Interviewer: What chemical problem does this site pose?

Designer: The target is a peptide-methionine (R)-S-oxide reductase from Hymenobacteraceae. The site combines cysteine-bearing loops with strands that mix charged, polar and hydrophobic side chains, so a binder must cover surface without stranding polar groups. All structures and outcomes here are computed predictions, untested by experiment.

Interviewer: The target sequence is: MVRNQKIDPTERQQEEGLYTCSRCGEALFEASKKFEVGSGFPSFWEQVGENVQHQPLDTYGRHRIQLLCHQCKQHLGHLFQDGRTPISVRYCINADAIKLQPE

The starting nanobody is: QVQLQESGGGLVQAGGSLRLSCAASGTLASIEYIGWYRQAPGKQREWVAGIDKDLGPGYADFVKGRFTISRDNAKNTVFLQMNSLKPEDTAVYYCNRTRTGRRREDLPWGKGTQVTVSS

In silico complex, binder last:
Amino acid sequence: MVRNQKIDPTERQQEEGLYTCSRCGEALFEASKKFEVGSGFPSFWEQVGENVQHQPLDTYGRHRIQLLCHQCKQHLGHLFQDGRTPISVRYCINADAIKLQPE
Amino acid sequence: QVQLQESGGGLVQAGGSLRLSCAASGTLASIEYIGWYRQAPGKQREWVAGIDKDLGPGYADFVKGRFTISRDNAKNTVFLQMNSLKPEDTAVYYCNRTRTGRRREDLPWGKGTQVTVSS
């Protein structure tokens, strides 16, 4: 499999279930929305509902968007531009901030 | 299906303590996560604390060390020990498995247990 091909990531189901906030259990990402980027950080292209809060950060002309669990405010990671996804963004998430709940 | 039932609420004066119980009808050890939530009149339900079978406990910031959640698999029960209670803690308290967005919205809430803290 070649990761950087323009293949719709939604065609590649790897897991079923929900990735939930490791602190409060809020559902954050469906496993079917996960895709590989080679960075070691779990990455997703869609959140569950509005359960991931976006917090803009501006430092030295760098625009970053911090991601927080809406319910408990745990830091989850950052949002990046990524042309590989259907919506041109990637939720780049710290592995210790989420846990897979099967089915 | 594992069902959960809340108990242990009551009337207590400010500064007092209560211990809430969340009893499972099946094997608690098979449940990944149990959370405690509360809802005061006219407010949205909010997360208070939760416990993951592998990752352990977590608490909302407003708890500030006053509450302790624990899991007793032999009793099939999750406990919420609430100390230094304030009138602001007055609410109906609920326990539930993963409190989720869209995919978990159909999980029913129980009747809850009323906690009333007098000033």

Numbering is sequential along each chain, with no antibody scheme. How do they meet?

Designer: The binder's Glu32 in CDR1 and Asp52 and Asp54 in CDR2 form salt bridges with target Lys99. Its Tyr33 and framework Trp47 rest against the loop around target Cys24, and Thr98 in CDR3 hydrogen-bonds to target Gln101. This is our initial baseline.

Interviewer: What happens when the binder's aspartate 52 goes to tryptophan and threonine 100 to tyrosine?

Designer: The variant ranks worse. It gives up a carboxylate paired with target Lys99, but no reliable complex emerges to show what replaces it.

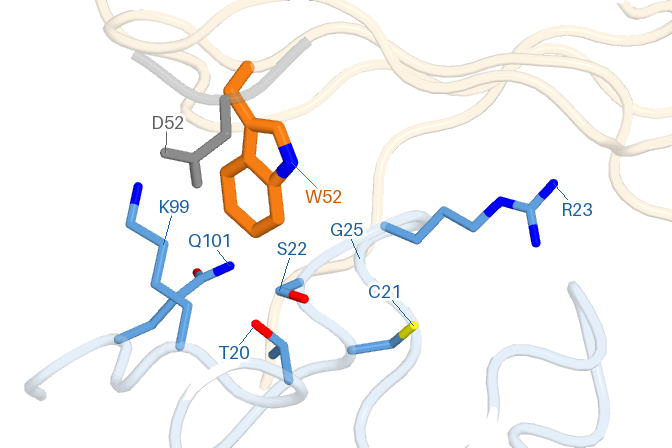
Aspartate 52 to tryptophan near target Ser22 and Lys99, with the old side chain gray, the new one orange and target residues blue. These views use one predicted model apiece and draw its polar contacts as dashes; the text goes by what most predictions agree on, which may be fewer bonds.

Interviewer: Glutamate 32 to lysine, with arginine 103 to tryptophan?

Designer: That scores far below the baseline, with its placement uncertain. Position 32 loses the charge that paired with target Lys99, while binder Arg103, in CDR3, has no steady contact to lose.

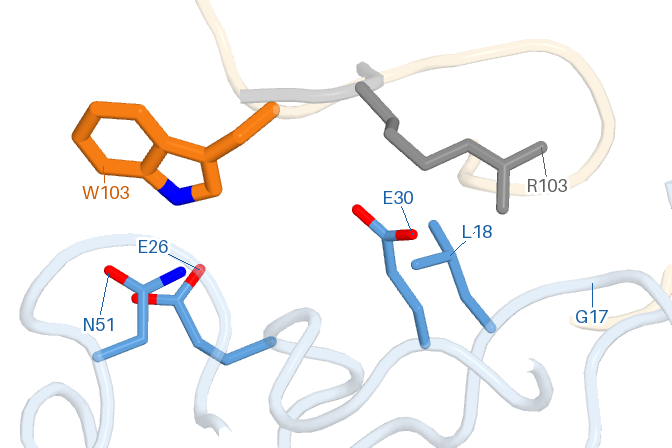
Arginine 103 to tryptophan, overlaid on the baseline pose near target Leu18 and Glu30.

Interviewer: Glutamate 32 to lysine, arginine 99 to lysine and threonine 100 to tyrosine?

Designer: It is predicted to bind far worse, again without a dependable pose. The two CDR3 residues only graze the target in the baseline, so the lost salt bridge is one suspect.

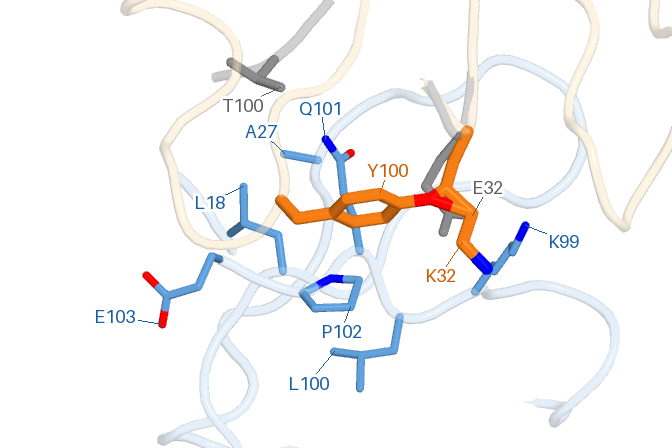
Threonine 100 to tyrosine and glutamate 32 to lysine, overlaid on the baseline pose near target Leu18 and Lys99.

Interviewer: Glutamate 32 to asparagine, and glycine 101 to serine?

Designer: This also ranks far worse and finds no clear pose. A neutral amide cannot form a salt bridge with target Lys99, though losing glycine could also constrain CDR3.

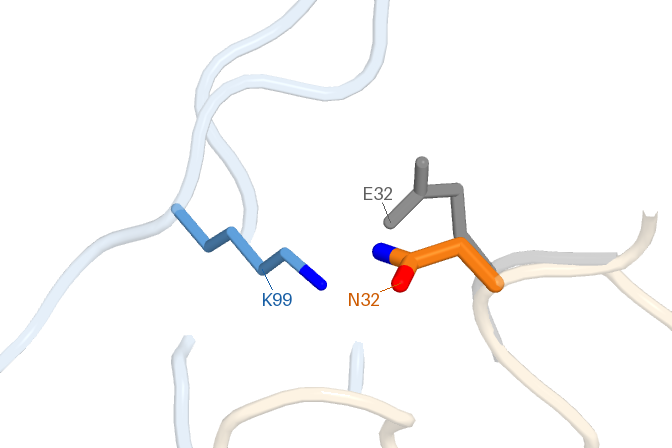
Glutamate 32 to asparagine, overlaid on the baseline pose beside target Lys99.

Interviewer: Aspartate 52 to tryptophan, glycine 56 to glutamate and arginine 103 to aspartate?

Designer: This ranks better and becomes the baseline. The pose shifts, and Trp52 trades a salt bridge for packing against target Ser22, Gly25 and Lys99, plus a hydrogen bond to the Ser22 backbone. An indole suits exposed backbone, offering both a flat face and a donor. Neither new acid makes steady contact, but tryptophan's earlier showing suggests that context matters.

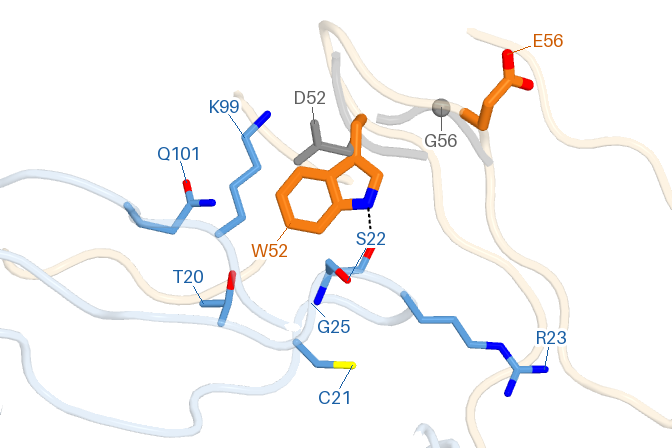
Aspartate 52 to tryptophan and glycine 56 to glutamate near target Ser22, Gly25 and Lys99.

Interviewer: Tyrosine 33 to asparagine, and threonine 98 to isoleucine?

Designer: The pair is predicted to be very damaging, and no pose is trustworthy. In the baseline, these residues hydrogen-bond to the backbone of target Cys24 and Gly25, respectively. Asparagine lacks the ring, and isoleucine the hydroxyl.

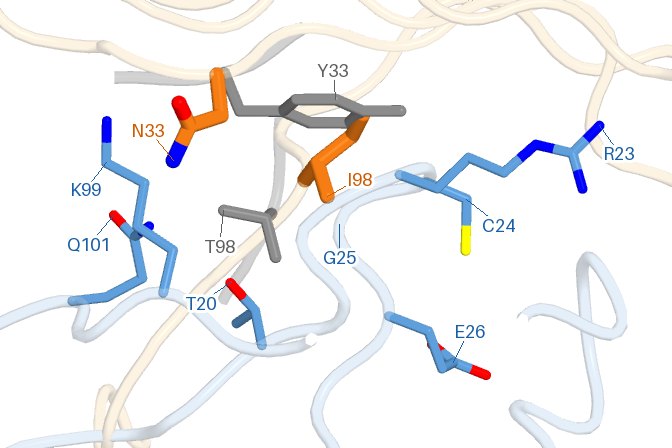
Threonine 98 to isoleucine and tyrosine 33 to asparagine, overlaid on the baseline pose near target Cys24 and Gly25.

Interviewer: Glutamate 32 to lysine, threonine 100 to tyrosine and aspartate 103 to tryptophan?

Designer: The variant scores far below the baseline. It alters both Glu32, still paired with target Lys99, and Thr100, which lies against target Gln101. Without a reliable pose, the effects cannot be separated.

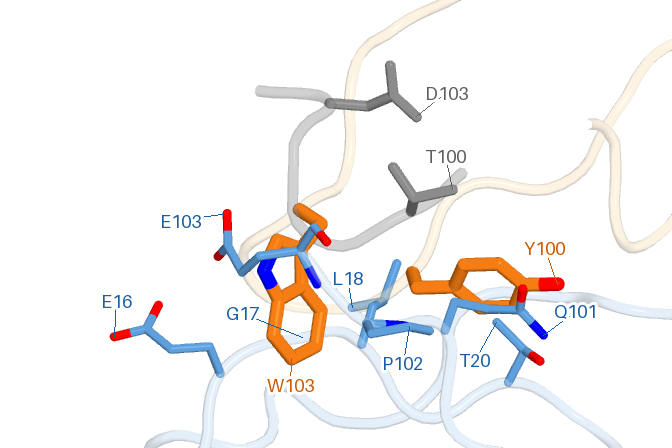
Threonine 100 to tyrosine and aspartate 103 to tryptophan, overlaid on the baseline pose near target Leu18 and Gln101.

Interviewer: Leucine 55 to valine, tyrosine 59 to arginine and glycine 101 to glutamate?

Designer: They are predicted to weaken binding greatly, leaving the docking unresolved. In the baseline's CDR2, Leu55 touches target Lys99 and Tyr59 makes a backbone hydrogen bond with target Arg23, where another arginine might be repelled.

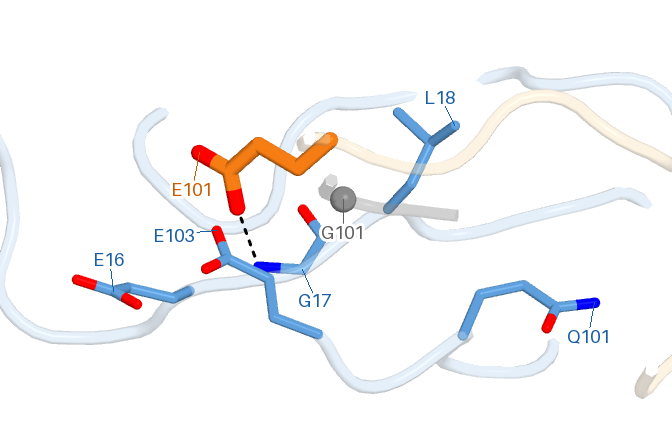
Glycine 101 to glutamate near target Leu18, Gln101 and Glu103.

Interviewer: Glutamate 32 to lysine, with leucine 55 to glycine?

Designer: This is predicted to bind better, and both carry forward. Lys32 only brushes target Gln101 and Pro102, and Gly55 loses leucine's contact, but binder Glu56 takes up a salt bridge with target Lys99. Perhaps removing leucine lets that acid reach, which would explain why Lys32 is acceptable here.

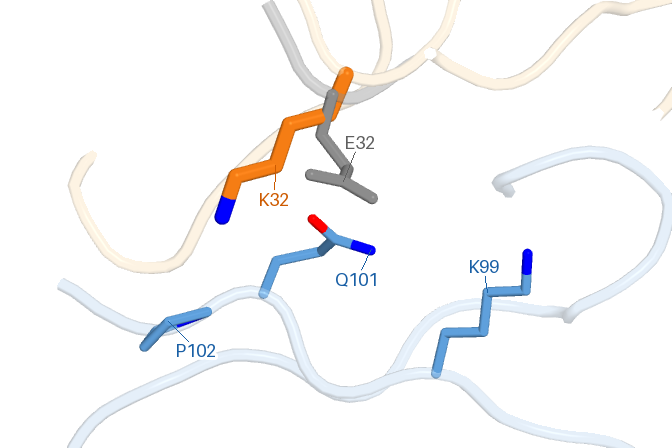
Glutamate 32 to lysine near target Lys99, Gln101 and Pro102.

Interviewer: Glycine 58 to aspartate, tyrosine 59 to histidine and glycine 101 to arginine?

Designer: That ranks far worse, with no convincing complex. Positions 58 and 59 border target Arg23, and position 101 skirts target Leu18. Replacing the glycines may crowd the interface or strain the loops.

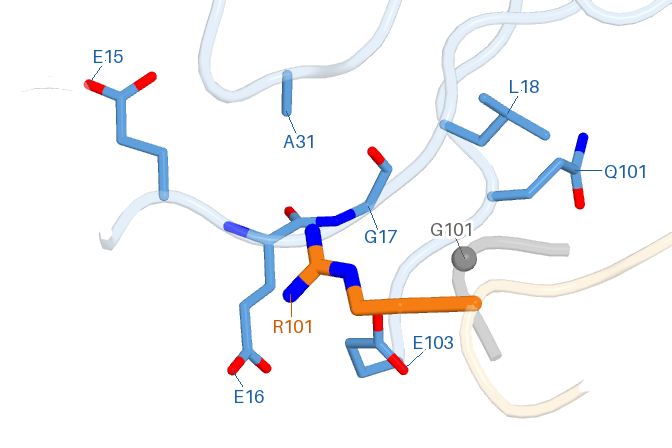
Glycine 101 to arginine, overlaid on the baseline pose near target Leu18 and Glu103.

Interviewer: Tyrosine 33 to isoleucine, tryptophan 52 to tyrosine and glycine 101 to asparagine?

Designer: The variant scores far below the baseline. Ile33 still touches target Gly25 but loses the hydrogen bond to Cys24. Tyr52 bonds to the backbone of target Cys21 yet lacks tryptophan's packing, and Asn101 adds little. The loop appears less well covered.

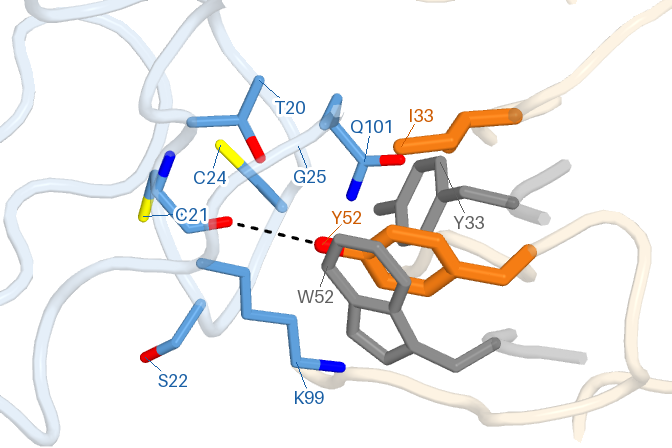
Tryptophan 52 to tyrosine and tyrosine 33 to isoleucine near target Cys21, Cys24 and Gly25.

Interviewer: Tryptophan 52 to glutamine, arginine 99 to tyrosine and glycine 101 to glutamine?

Designer: Binding is predicted to be far weaker, and the pose is uncertain. Glutamine can donate a hydrogen bond but probably cannot match the indole's coverage of target Ser22, Gly25 and Lys99. The CDR3 substitutions may contribute too.

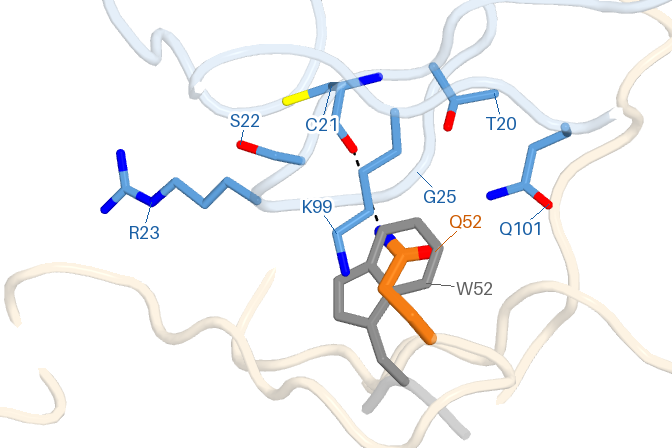
Tryptophan 52 to glutamine near target Ser22, Gly25 and Lys99.

Interviewer: Threonine 100 to tyrosine, and aspartate 103 to tryptophan?

Designer: They are predicted to be tolerated, ranking about level, so the baseline stays. Tyr100 leaves target Gln101 to lie against Leu18, Glu30 and Val48, hydrogen-bonding to Glu30, while Trp103 also touches target Leu18. Lost contacts with target Gly25 and Glu103 may offset those gains.

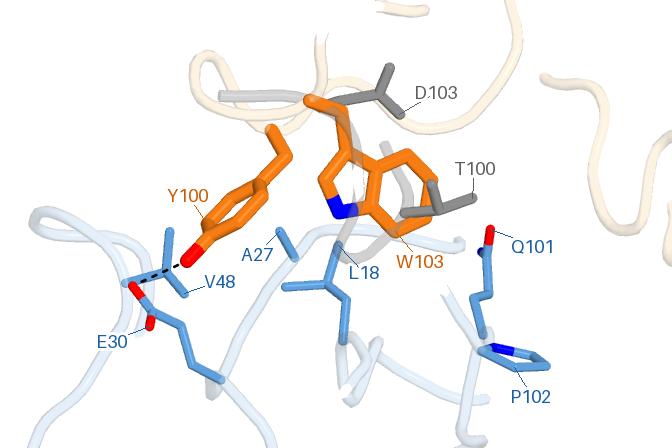
Threonine 100 to tyrosine and aspartate 103 to tryptophan near target Leu18, Glu30 and Val48, with the old binder overlaid on the new pose.

Interviewer: Tyrosine 33 to arginine, tryptophan 52 to aspartate and glycine 101 to serine?

Designer: This ranks worse. Arg33 keeps the packing and bonds to the backbone of target Arg23 and Cys24, while Ser101 makes only glancing contact. However, Asp52 holds nothing steadily, the pose shifts, and binder Glu56 loses its salt bridge.

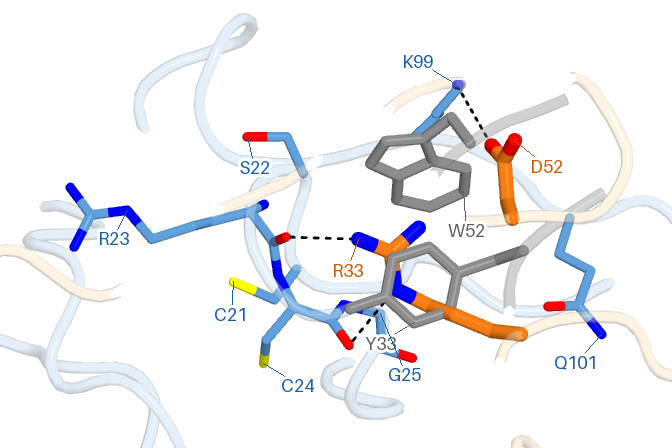
Tyrosine 33 to arginine and tryptophan 52 to aspartate near target Ser22, Arg23 and Cys24.

Interviewer: Threonine 98 to tyrosine, threonine 100 to leucine and glycine 101 to leucine?

Designer: The set is predicted to be highly damaging. Tyr98 loses threonine's hydrogen bond to the backbone of target Gly25, and neither leucine finds a steady partner. Hydrophobic bulk alone seems insufficient.

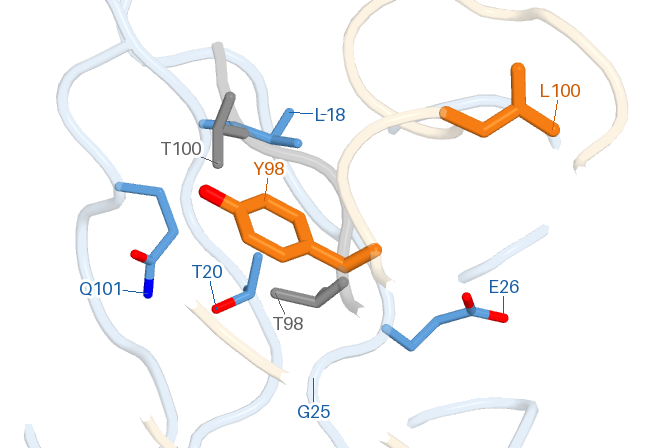
Threonine 98 to tyrosine and threonine 100 to leucine near target Gly25 and Gln101.

Interviewer: Lysine 32 back to glutamate, and tryptophan 52 back to aspartate?

Designer: That ranks far worse. Glu32 touches target Gln101, and Asp52 replaces Glu56 as the partner of target Lys99. A salt bridge survives, so the missing indole contacts are a plausible cause.

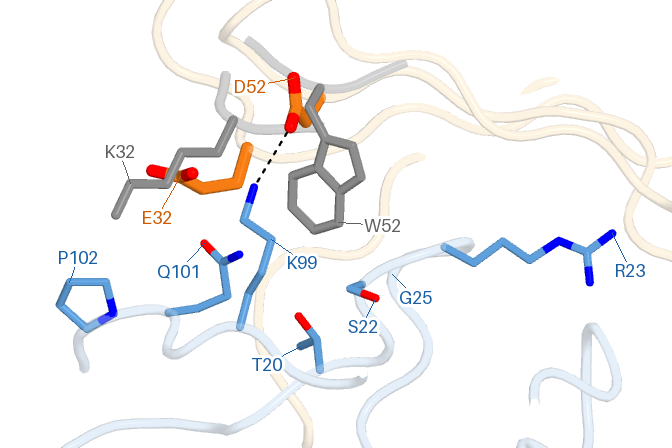
Tryptophan 52 to aspartate and lysine 32 to glutamate near target Ser22, Lys99 and Gln101.

Interviewer: Lysine 53 to serine, threonine 100 to tyrosine and aspartate 103 to tryptophan?

Designer: This is predicted to be advantageous and becomes the baseline. Tyr100 again sets its ring against target Leu18 and Val48 and hydrogen-bonds to Glu30, while Trp103 has no steady contact. Since the latter two substitutions alone ranked level, Ser53 in CDR2 makes the difference. Neither it nor the lysine steadily touches the target, so contacts don't explain why.

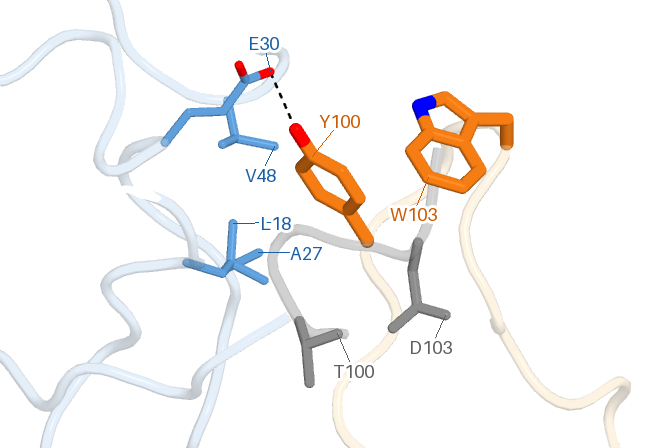
Threonine 100 to tyrosine and aspartate 103 to tryptophan near target Leu18, Glu30 and Val48, with the old binder overlaid on the new pose.

Interviewer: Tyrosine 33 to asparagine, and arginine 102 to tyrosine?

Designer: The variant is predicted to bind far worse. Asn33 hardly reaches target Cys24 and Gly25, the pose shifts, and binder Trp52 loses its backbone hydrogen bond. Position 102 has no steady contact either way, which points toward position 33 without isolating it.

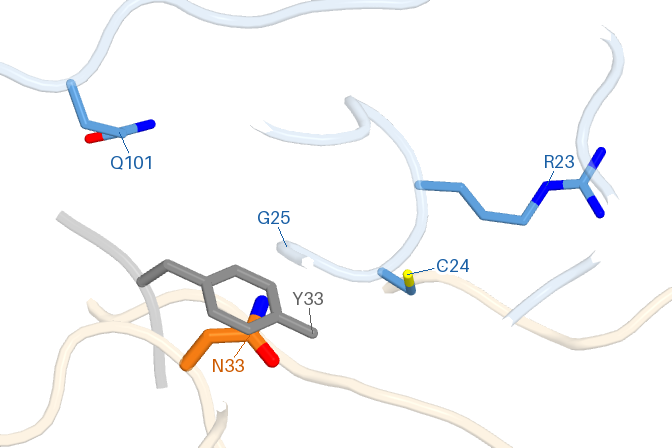
Tyrosine 33 to asparagine near target Cys24 and Gly25.

Interviewer: Arginine 99 to threonine, tyrosine 100 to asparagine and arginine 104 to histidine?

Designer: It scores far below the baseline. Asn100 abandons the patch around target Leu18, His104 loses arginine's contact with target Glu103, and Thr99 holds nothing. Binder Thr98 also loses its backbone hydrogen bond, suggesting that CDR3 loosens broadly.

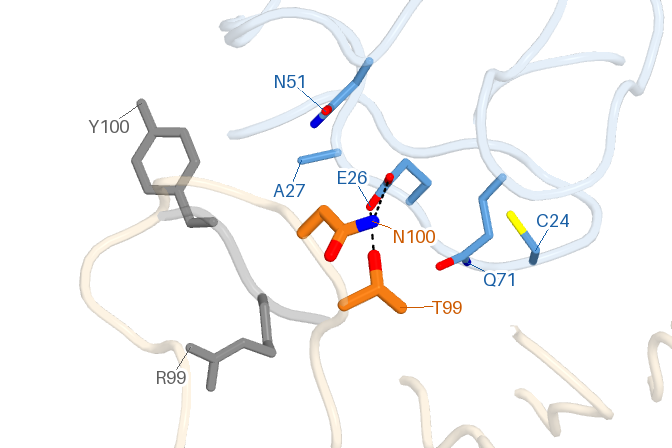
Tyrosine 100 to asparagine and arginine 99 to threonine near target Glu26 and Ala27, with the old binder overlaid on the new pose.

Interviewer: Which design is best overall?

Designer: The one carrying Lys32, Trp52, Ser53, Gly55, Glu56, Tyr100 and Trp103. It ranks far better than the start, with a confidently predicted interface.

Its sequence is: QVQLQESGGGLVQAGGSLRLSCAASGTLASIKYIGWYRQAPGKQREWVAGIWSDGEPGYADFVKGRFTISRDNAKNTVFLQMNSLKPEDTAVYYCNRTRYGRWREDLPWGKGTQVTVSS

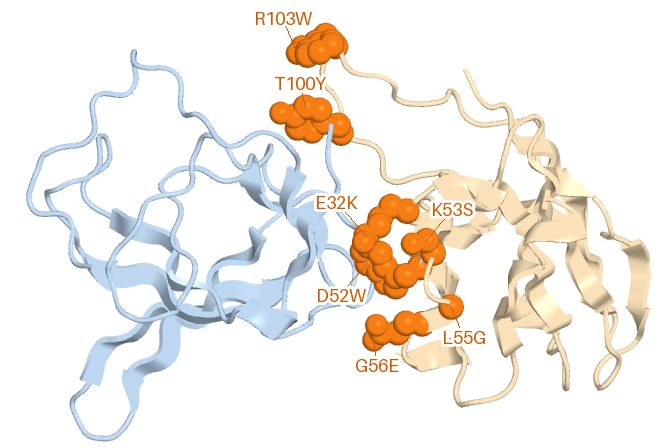
The final complex, with the target pale blue, the binder pale orange and side chains that differ from the start as orange spheres.

Interviewer: What does this target want from a binder?

Designer: The predictions favor covering the target's loop from Ser22 to Gly25 and hydrogen-bonding to its backbone, using tryptophan at binder position 52, tyrosine at 33 and a small hydroxyl side chain at 98. Framework Trp47 and Asp61, neither ever varied, add packing and a salt bridge at target Arg23.

They also favor an acid within reach of target Lys99, here Glu56 beside Gly55, and serine at 53. Tyrosine at 100 suits the mixed patch of target Leu18, Glu30 and Val48, though it brings no gain without that serine.

They argue against shrinking the aromatic anchors or removing an acid paired with target Lys99 without a replacement. Every variant replacing binder Gly101 or Tyr59 also ranks worse, although other substitutions always accompany those.